# Fitting a minibinder to a pyridoxamine 5'-phosphate oxidase domain

The starting design is a 76-residue minibinder that lays two helices against a pyridoxamine 5'-phosphate oxidase N-terminal domain-containing protein from Pseudomonadota. Every structure and binding outcome here comes from computation, and nothing was measured.

Target sequence: MNARGPGPDRAAIAAMLAAHHTLTLATCRDSLPWAATVFFASDADFNLYFVSDRRTRHAQDMAACPEVALAIDADPDGWHAVRGLQVAGTATLVAGTDRPRVLALYLEKFASVKALFEQPRSADEKIIASRLQHTDFWCVRPDYIRLVDNSKGFGFRIEWRPGGATAASPG

Starting binder: SNLYEELIAFFEQVRSLPFSSPNGLLIHFLLFFFKQPLRAADDDDDDDDDDDDEEEEEEEEAAAALRYVKKLYASL

Structure prediction before any mutation:
């Protein structure tokens, strides 16, 4: 097991995050689980950022119970194409002082959204941009990430934990 | 009429539009983003007078988004 920083294992996780636009977030409040799909961006430390209105069930769940899980995958065309990320982490509302940085990071991933937000022209575009400007950002800080990648052998996995520890398991 | 039903119908119309197509990601993002606030429209919130102004504003915002994404789609 090699726990030293950004080798090929870390790069594989980063590539998966960069290649996907949505994640399925699992939340829980009062032992009642919930799942929601959100558009996300990530940073070099694998923090995951997304916008959600405070009144959504997953936002209310995260406010009450910040421990969450999430998955990033797509329907494969056969078992050999199964690839995905499983993440356990802690959700926090992005503080106002950090929001400009997070918004900039988020919009870099979604260039067409960035253009609309930064240079709205029509009345409808201005309404849309204003809504995005005022919607809360959330951050999931990962406590554990597992990458599954059957293209590298059945059951191939990479595991990651804070501090850069990774472990790859052949299938 | 029912804006939520119009959003869902348009989702159905564009469901196979790839994210990589021109404006595809933007169309899908806006439809997902503006669908969220409509969760409270028909549930347990009909007794909450404080939510009436927010619900009307959300409907106006969703209508603006729907008009905009329809223009984007028509331009393809």
């Amino acid at each position: 097991m090699n726990a030293r920083g950004p080798g090929p294992d870390r790069a594989a996780i980063a590539a998966m995050l960069a290649a996907h636009h949505t994640l399925t977030l699992a939340t829980c409040r009062d032992s009642l689980p919930w799942a929601a799909t959100v558009f996300f961006a990530s940073d070099a430390d694998f923090n995951l950022y997304f916008v959600s209105d405070r009144r959504t069930r997953h936002a209310q769940d995260m406010a009450a119970c910040p421990e969450v899980a999430l998955a990033i995958d797509a329907d494969p065309d056969g078992w050999h194409a199964v690839r995905g990320l499983q993440v356990a982490g802690t959700a926090t509302l992005v503080a106002g002082t950090d929001r400009p940085r997070v918004l900039a990071l988020y919009l870099e991933k979604f260039a067409s959204v960035k253009a609309l937000f930064e240079q709205p022209r029509s009345a409808d575009e201005k309404i849309i941009a204003s809504r995005l400007q005022h919607t809360d950002f959330w951050c999931v800080r990962p406590d554990y990430i597992r990458l599954v990648d059957n293209s590298k052998g059945f059951g191939f996995r990479i595991e990651w934990r804070p501090g850069g520890a990774t472990a790859a398991s052949p299938g | 009429s029912n804006l939520y039903e119009e959003l869902i119908a348009f989702f159905e119309q564009v469901r196979s539009l790839p994210f990589s197509s021109p404006n595809g990601l933007l169309i899908h993002f806006l439809l997902f983003f503006f669908k969220q606030p409509l969760r409270a429209a028909d549930d347990d919130d009909d007794d909450d007078d404080d939510d009436d102004d927010e619900e009307e504003e959300e409907e106006e915002e969703a209508a603006a988004a729907l008009r905009y994404v329809k223009k984007l789609y028509a331009s393809l």

The binder's second helix presses leucines and phenylalanines against a largely hydrophobic surface that includes target F39, V113, I128 and L132. Its third helix follows target D124 through R131 and forms salt bridges with target R55, D124 and R131.

Each candidate mutates the reference, meaning the best design so far. Mutations always refer to the binder.

## Candidate 1: F19M/F29W/F32N

Problem: Is predicted binding preserved, improved or reduced following F19M/F29W/F32N?

Solution: Improved. On the second helix, W29 keeps the phenylalanine's contacts, reaches target L132 and hydrogen-bonds to target Y106. N32 trades a nonpolar contact for a hydrogen bond to the target's T37 backbone. In the preceding loop, M19 still meets target H21 and F39. The new bonds may help, though no mutation is tested alone. This becomes the reference.

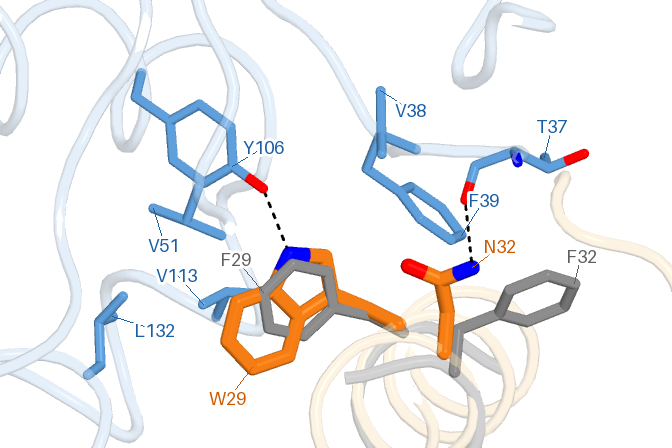
F29W and F32N near target T37, F39, Y106 and L132, with old side chains gray, new ones orange and target residues blue. Here and below, any dashes link polar atoms that lie close in one sampled model; the text counts only contacts that most of the models share.

## Candidate 2: L30A/F33M/F34Y

Problem: Would L30A/F33M/F34Y be expected to disrupt binding?

Solution: No, modelled binding looks undisturbed. A30 and Y34 both lose target I128, and M33 only grazes the pocket around target V51 and L132. Binder W29 now reaches I128, perhaps compensating. The reference stays.

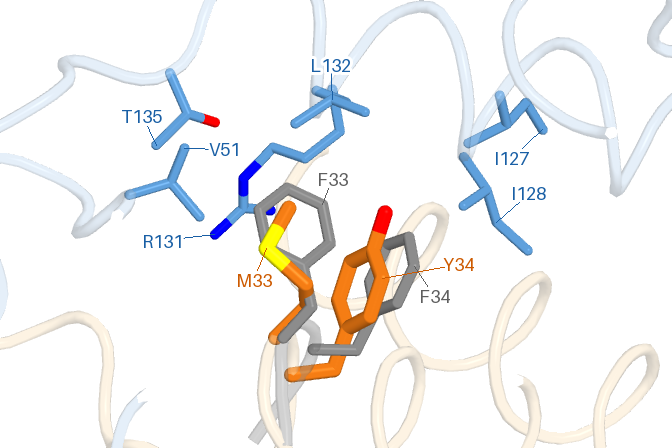
F33M and F34Y beside target V51, I128, R131 and L132.

## Candidate 3: P22K/L30M/Y68F

Problem: True or false: P22K/L30M/Y68F changes predicted binding very little.

Solution: True. M30 still touches target I128, and F68 keeps the third helix's ring against target L116, E125 and I128. Hydrogen bonds from position 68 to target E125 and position 22 to target S112 disappear, suggesting neither is essential. The reference stays.

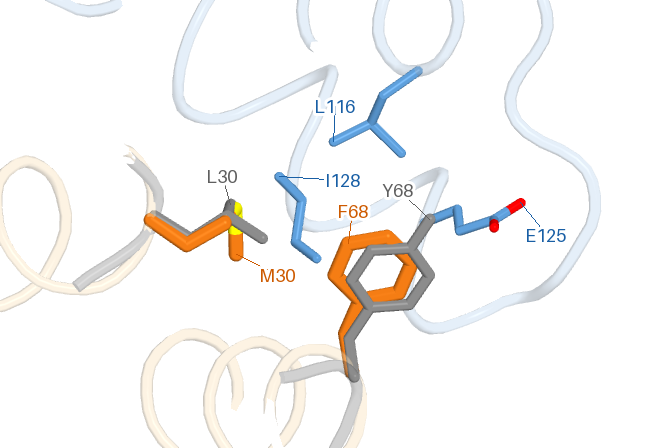
Y68F and L30M with target L116, E125 and I128.

## Candidate 4: Q36S/P37E/Y68G

Problem: Would Q36S/P37E/Y68G be a predicted gain or loss for binding?

Solution: A large loss. Glycine removes the ring that covers target L116, E125 and I128. S36 shifts from target T56 to D53, while E37 pairs with target R55 and R131 but sits near the like-charged D53. Lost packing and repulsion plausibly outweigh the new salt bridges.

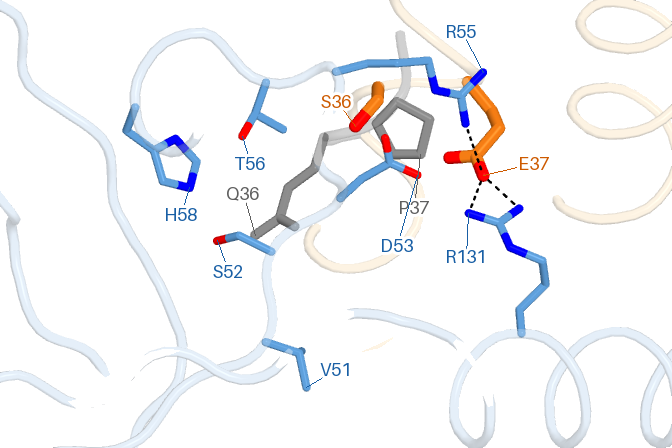
Q36S and P37E among target D53, R55, T56 and R131.

## Candidate 5: N32Q/F33Y/Q36N

Problem: Does N32Q/F33Y/Q36N preserve, improve or reduce modelled binding?

Solution: It reduces it. Q32 keeps the bond to the target's T37 backbone, while the shorter N36 loosens on target T56. Y33 hydrogen-bonds to target R131 and T135 but leaves L132. A partly buried hydroxyl may not repay the cost of shedding its water.

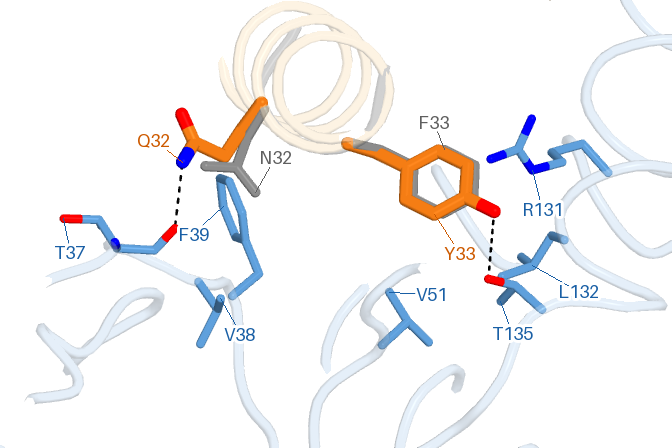
F33Y and N32Q near target T37, R131, L132 and T135.

## Candidate 6: P22D/N32K/E61A/A64L

Problem: Is P22D/N32K/E61A/A64L predicted to disrupt binding?

Solution: Yes, predicted binding weakens. D22 keeps its backbone bond to target S112, and L64 gains target I128. However, K32 loses the bond to target T37, and A61 gives up both target I127 and the salt bridge with target R131. Those polar losses are plausible causes.

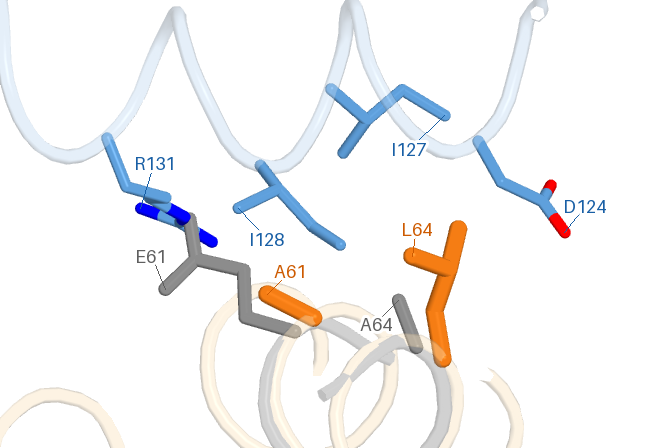
A64L and E61A facing target D124, I127, I128 and R131.

## Candidate 7: L25N/W29G/A65I

Problem: True or false: L25N/W29G/A65I has little effect on computed binding.

Solution: False; it deteriorates sharply, and the binder can no longer be placed reliably. In the reference, L25 lies against target H21 and F110, W29 spans target F39, Y106, V113 and L132, and A65 only brushes target I128. Removing two hydrophobic anchors probably matters most, and glycine may also destabilize the helix.

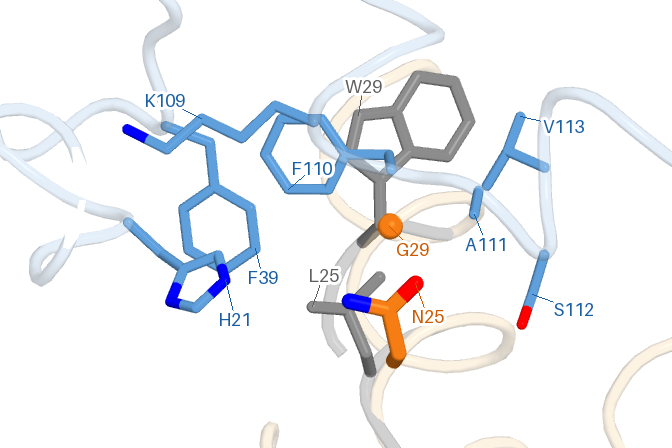
W29G and L25N with target H21, F39, F110 and V113.

## Candidate 8: L25E/L30V/F33Y/A65M

Problem: Is L25E/L30V/F33Y/A65M a gain or a loss for expected binding?

Solution: A loss. E25 bonds to target S112 but leaves target H21, bringing charge to a leucine's site. V30 falls short of target I128, which M65 now contacts. Y33 again adds hydrogen bonds, including one to target T135, without rescuing the candidate.

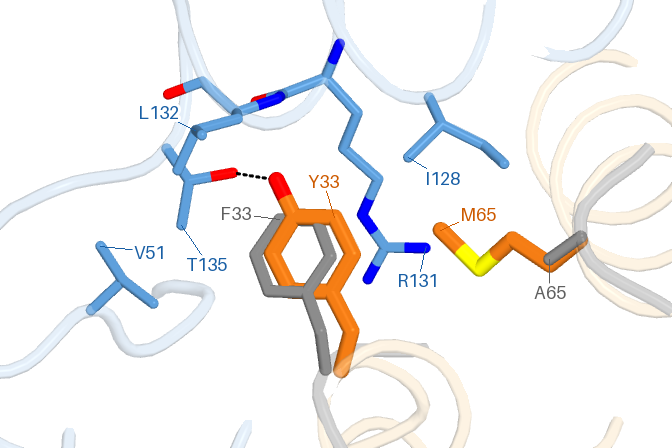
F33Y and A65M beside target I128, R131, L132 and T135.

## Candidate 9: D43M/E58D/E60R

Problem: Following D43M/E58D/E60R, is predicted binding preserved, improved or reduced?

Solution: Improved. On the third helix, E58 pairs only with target R55, whereas the shorter D58 bridges both R55 and target R131. M43 skims R55, and position 60 makes no lasting contact before or after. Better charge pairing is a likely contributor. This becomes the reference.

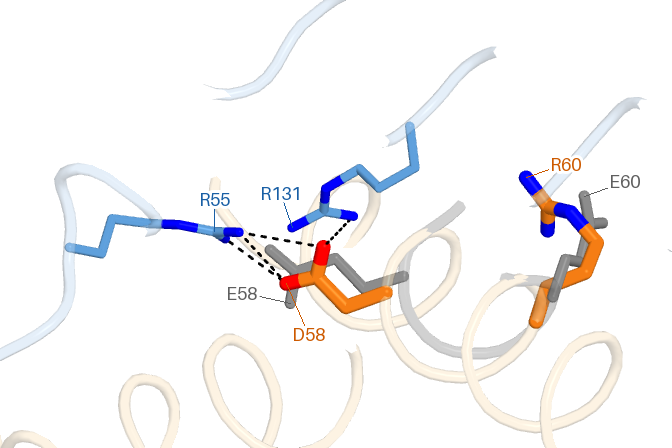
E58D and E60R with target R55 and R131.

## Candidate 10: R39D/E61V/Y68H

Problem: Would R39D/E61V/Y68H disrupt binding in the prediction?

Solution: Yes, modelled binding declines. V61 still touches target I127 and R131 but cannot form a salt bridge. H68 keeps target E125 and I128 while losing L116. Position 39 stays clear of the target. As in candidate 6, removing the acid at 61 accompanies a setback.

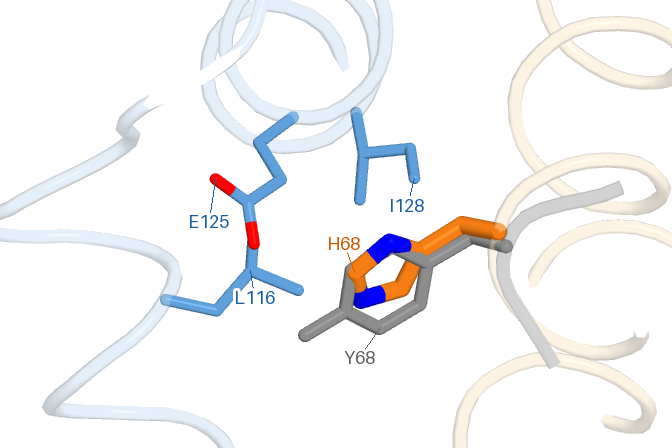
Y68H near target L116, E125 and I128.

## Candidate 11: L30H/P37A/A40L/D58P

Problem: True or false: L30H/P37A/A40L/D58P leaves predicted binding nearly unchanged.

Solution: False; it falls steeply. H30 and L40 keep their contacts with target I128 and R55, respectively, but A37 loses target R131. P58 forfeits the salt bridges to both arginines and may distort the third helix, making it the leading suspect.

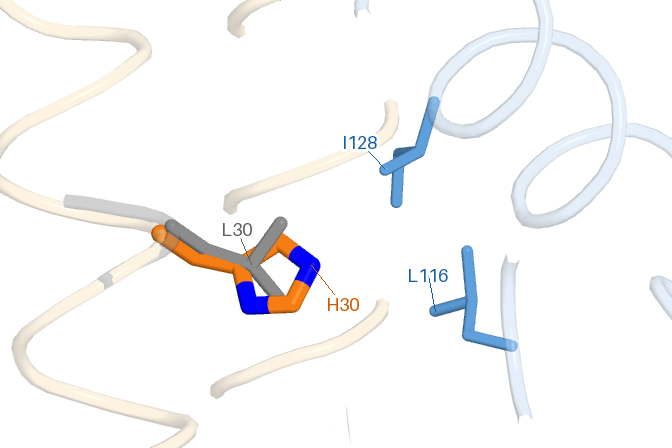
L30H beside target L116 and I128.

## Candidate 12: P22N/F34V/Y68R

Problem: Would P22N/F34V/Y68R count as a gain or a loss for modelled binding?

Solution: A heavy loss. V34 cannot reach target I128 and R131, and N22 loses the bond to target S112. R68 forms a salt bridge with target E125 but abandons L116 and I128. Charge pairing seems a poor replacement for two rings around I128.

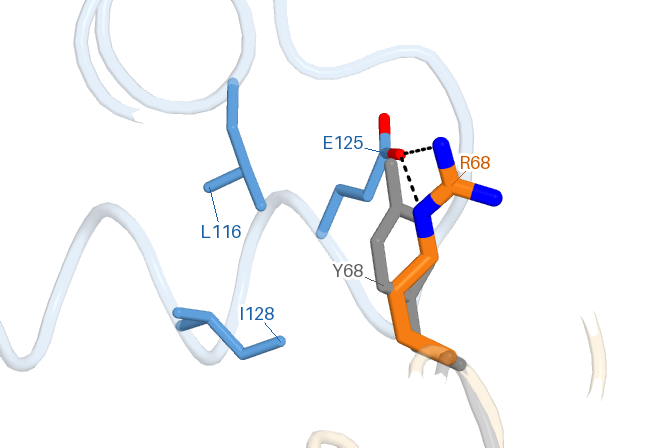
Y68R with target L116, E125 and I128.

## Candidate 13: L30G/E54Y/A64F

Problem: Is computed binding preserved, improved or reduced by L30G/E54Y/A64F?

Solution: Greatly reduced. Y54 loses the salt bridge with target R55, and binder D58 loses its bridge to target R131. G30 leaves target I128 and may loosen its helix. F64 reaches I128, but its bulk could crowd a spot where alanine already touches target D124 and I127.

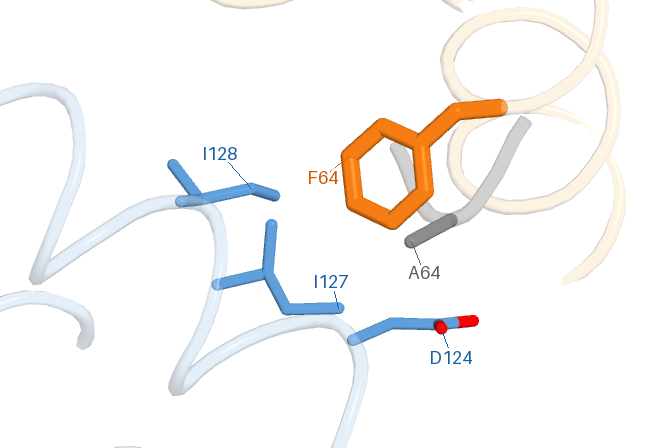
A64F against target D124, I127 and I128.

## Candidate 14: L26D/E54D/E61D

Problem: Should we expect L26D/E54D/E61D to disrupt binding?

Solution: Yes, predicted binding drops. D26 hydrogen-bonds to target S112 but gives up leucine's hydrophobic contact with target V113. D54 appears too short to pair with target R55, although D61 retains its bridge to target R131. Binder N32 also loses its bond to target T37.

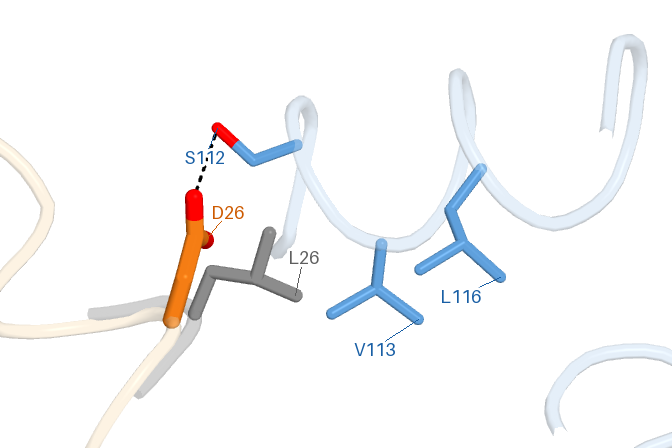
L26D near target S112, V113 and L116.

## Candidate 15: P37I/R39D/Y68H/V69A

Problem: True or false: compared with the reference, P37I/R39D/Y68H/V69A hardly changes predicted binding.

Solution: False; it improves. I37 keeps the contact with target R131, and replacing proline may steady the second helix. H68 loses target L116 but stays on I128 and hydrogen-bonds to target E125. Positions 39 and 69 remain off the interface. Candidate 10 shares R39D/Y68H, so the difference lies in keeping E61, adding P37I/V69A, or both. This becomes the reference.

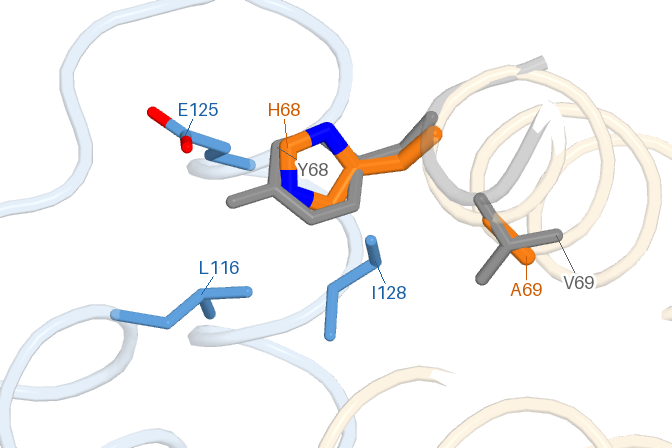
Y68H and V69A with target L116, E125 and I128.

## Candidate 16: N32E/R60Q/A64L

Problem: Does the prediction make N32E/R60Q/A64L a gain or a loss for binding?

Solution: A large loss. E32 drops the bond to the target's T37 backbone, and Q60 loses a faint touch on target I127. L64 meets the same target residues as alanine, D124 and I127, while binder F34 comes away from target I128 and R131. The larger side chain may wedge the surfaces apart.

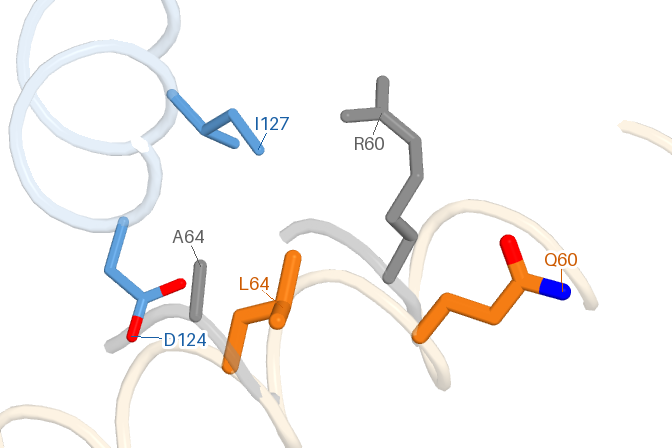
A64L and R60Q beside target D124 and I127.

## What this target wants

The best design is candidate 15, which carries the mutations of candidates 1 and 9 along with its own. Its predicted binding is far better than the start's, and its interface is modelled confidently.

Final binder: SNLYEELIAFFEQVRSLPMSSPNGLLIHWLLNFFKQILDAADMDDDDDDDDDDEEEEDEREAAAALRHAKKLYASL

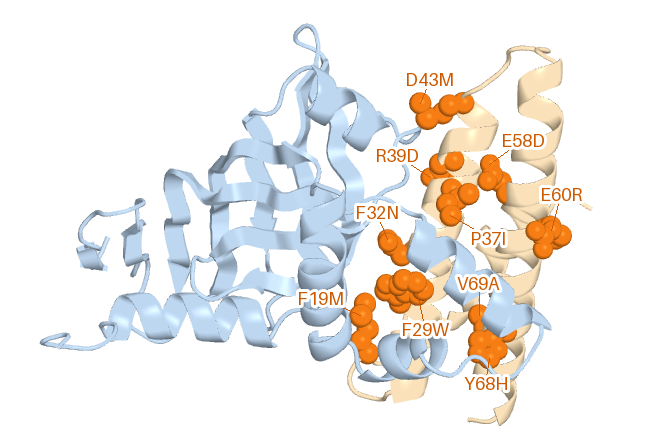
The final complex, with the target pale blue, the binder pale orange and side chains that differ from the start as orange spheres.

Because mutations come in groups, preferences at single positions remain inferences. The predictions favor a hydrophobic core on the binder's second helix: L25 and L26 against target F110 and V113, W29 between target F39 and L132, F33 by target V51, and an aromatic at 34 by target R131. At its edge, they favor N32 bonding to the target's T37 backbone and a nonpolar I37.

On the third helix, they favor acids at 54, 58 and 61 facing target R55 and R131, a small alanine at 64, and a ring at 68 over target E125 and I128.

They disfavor polar replacements at 25 and 26, charge at 32, tyrosine at 33, bulk at 64, and new glycines or prolines in the contacting helices. Extra hydrogen bonds or salt bridges generally fail to improve predicted binding when they cost hydrophobic packing in the core.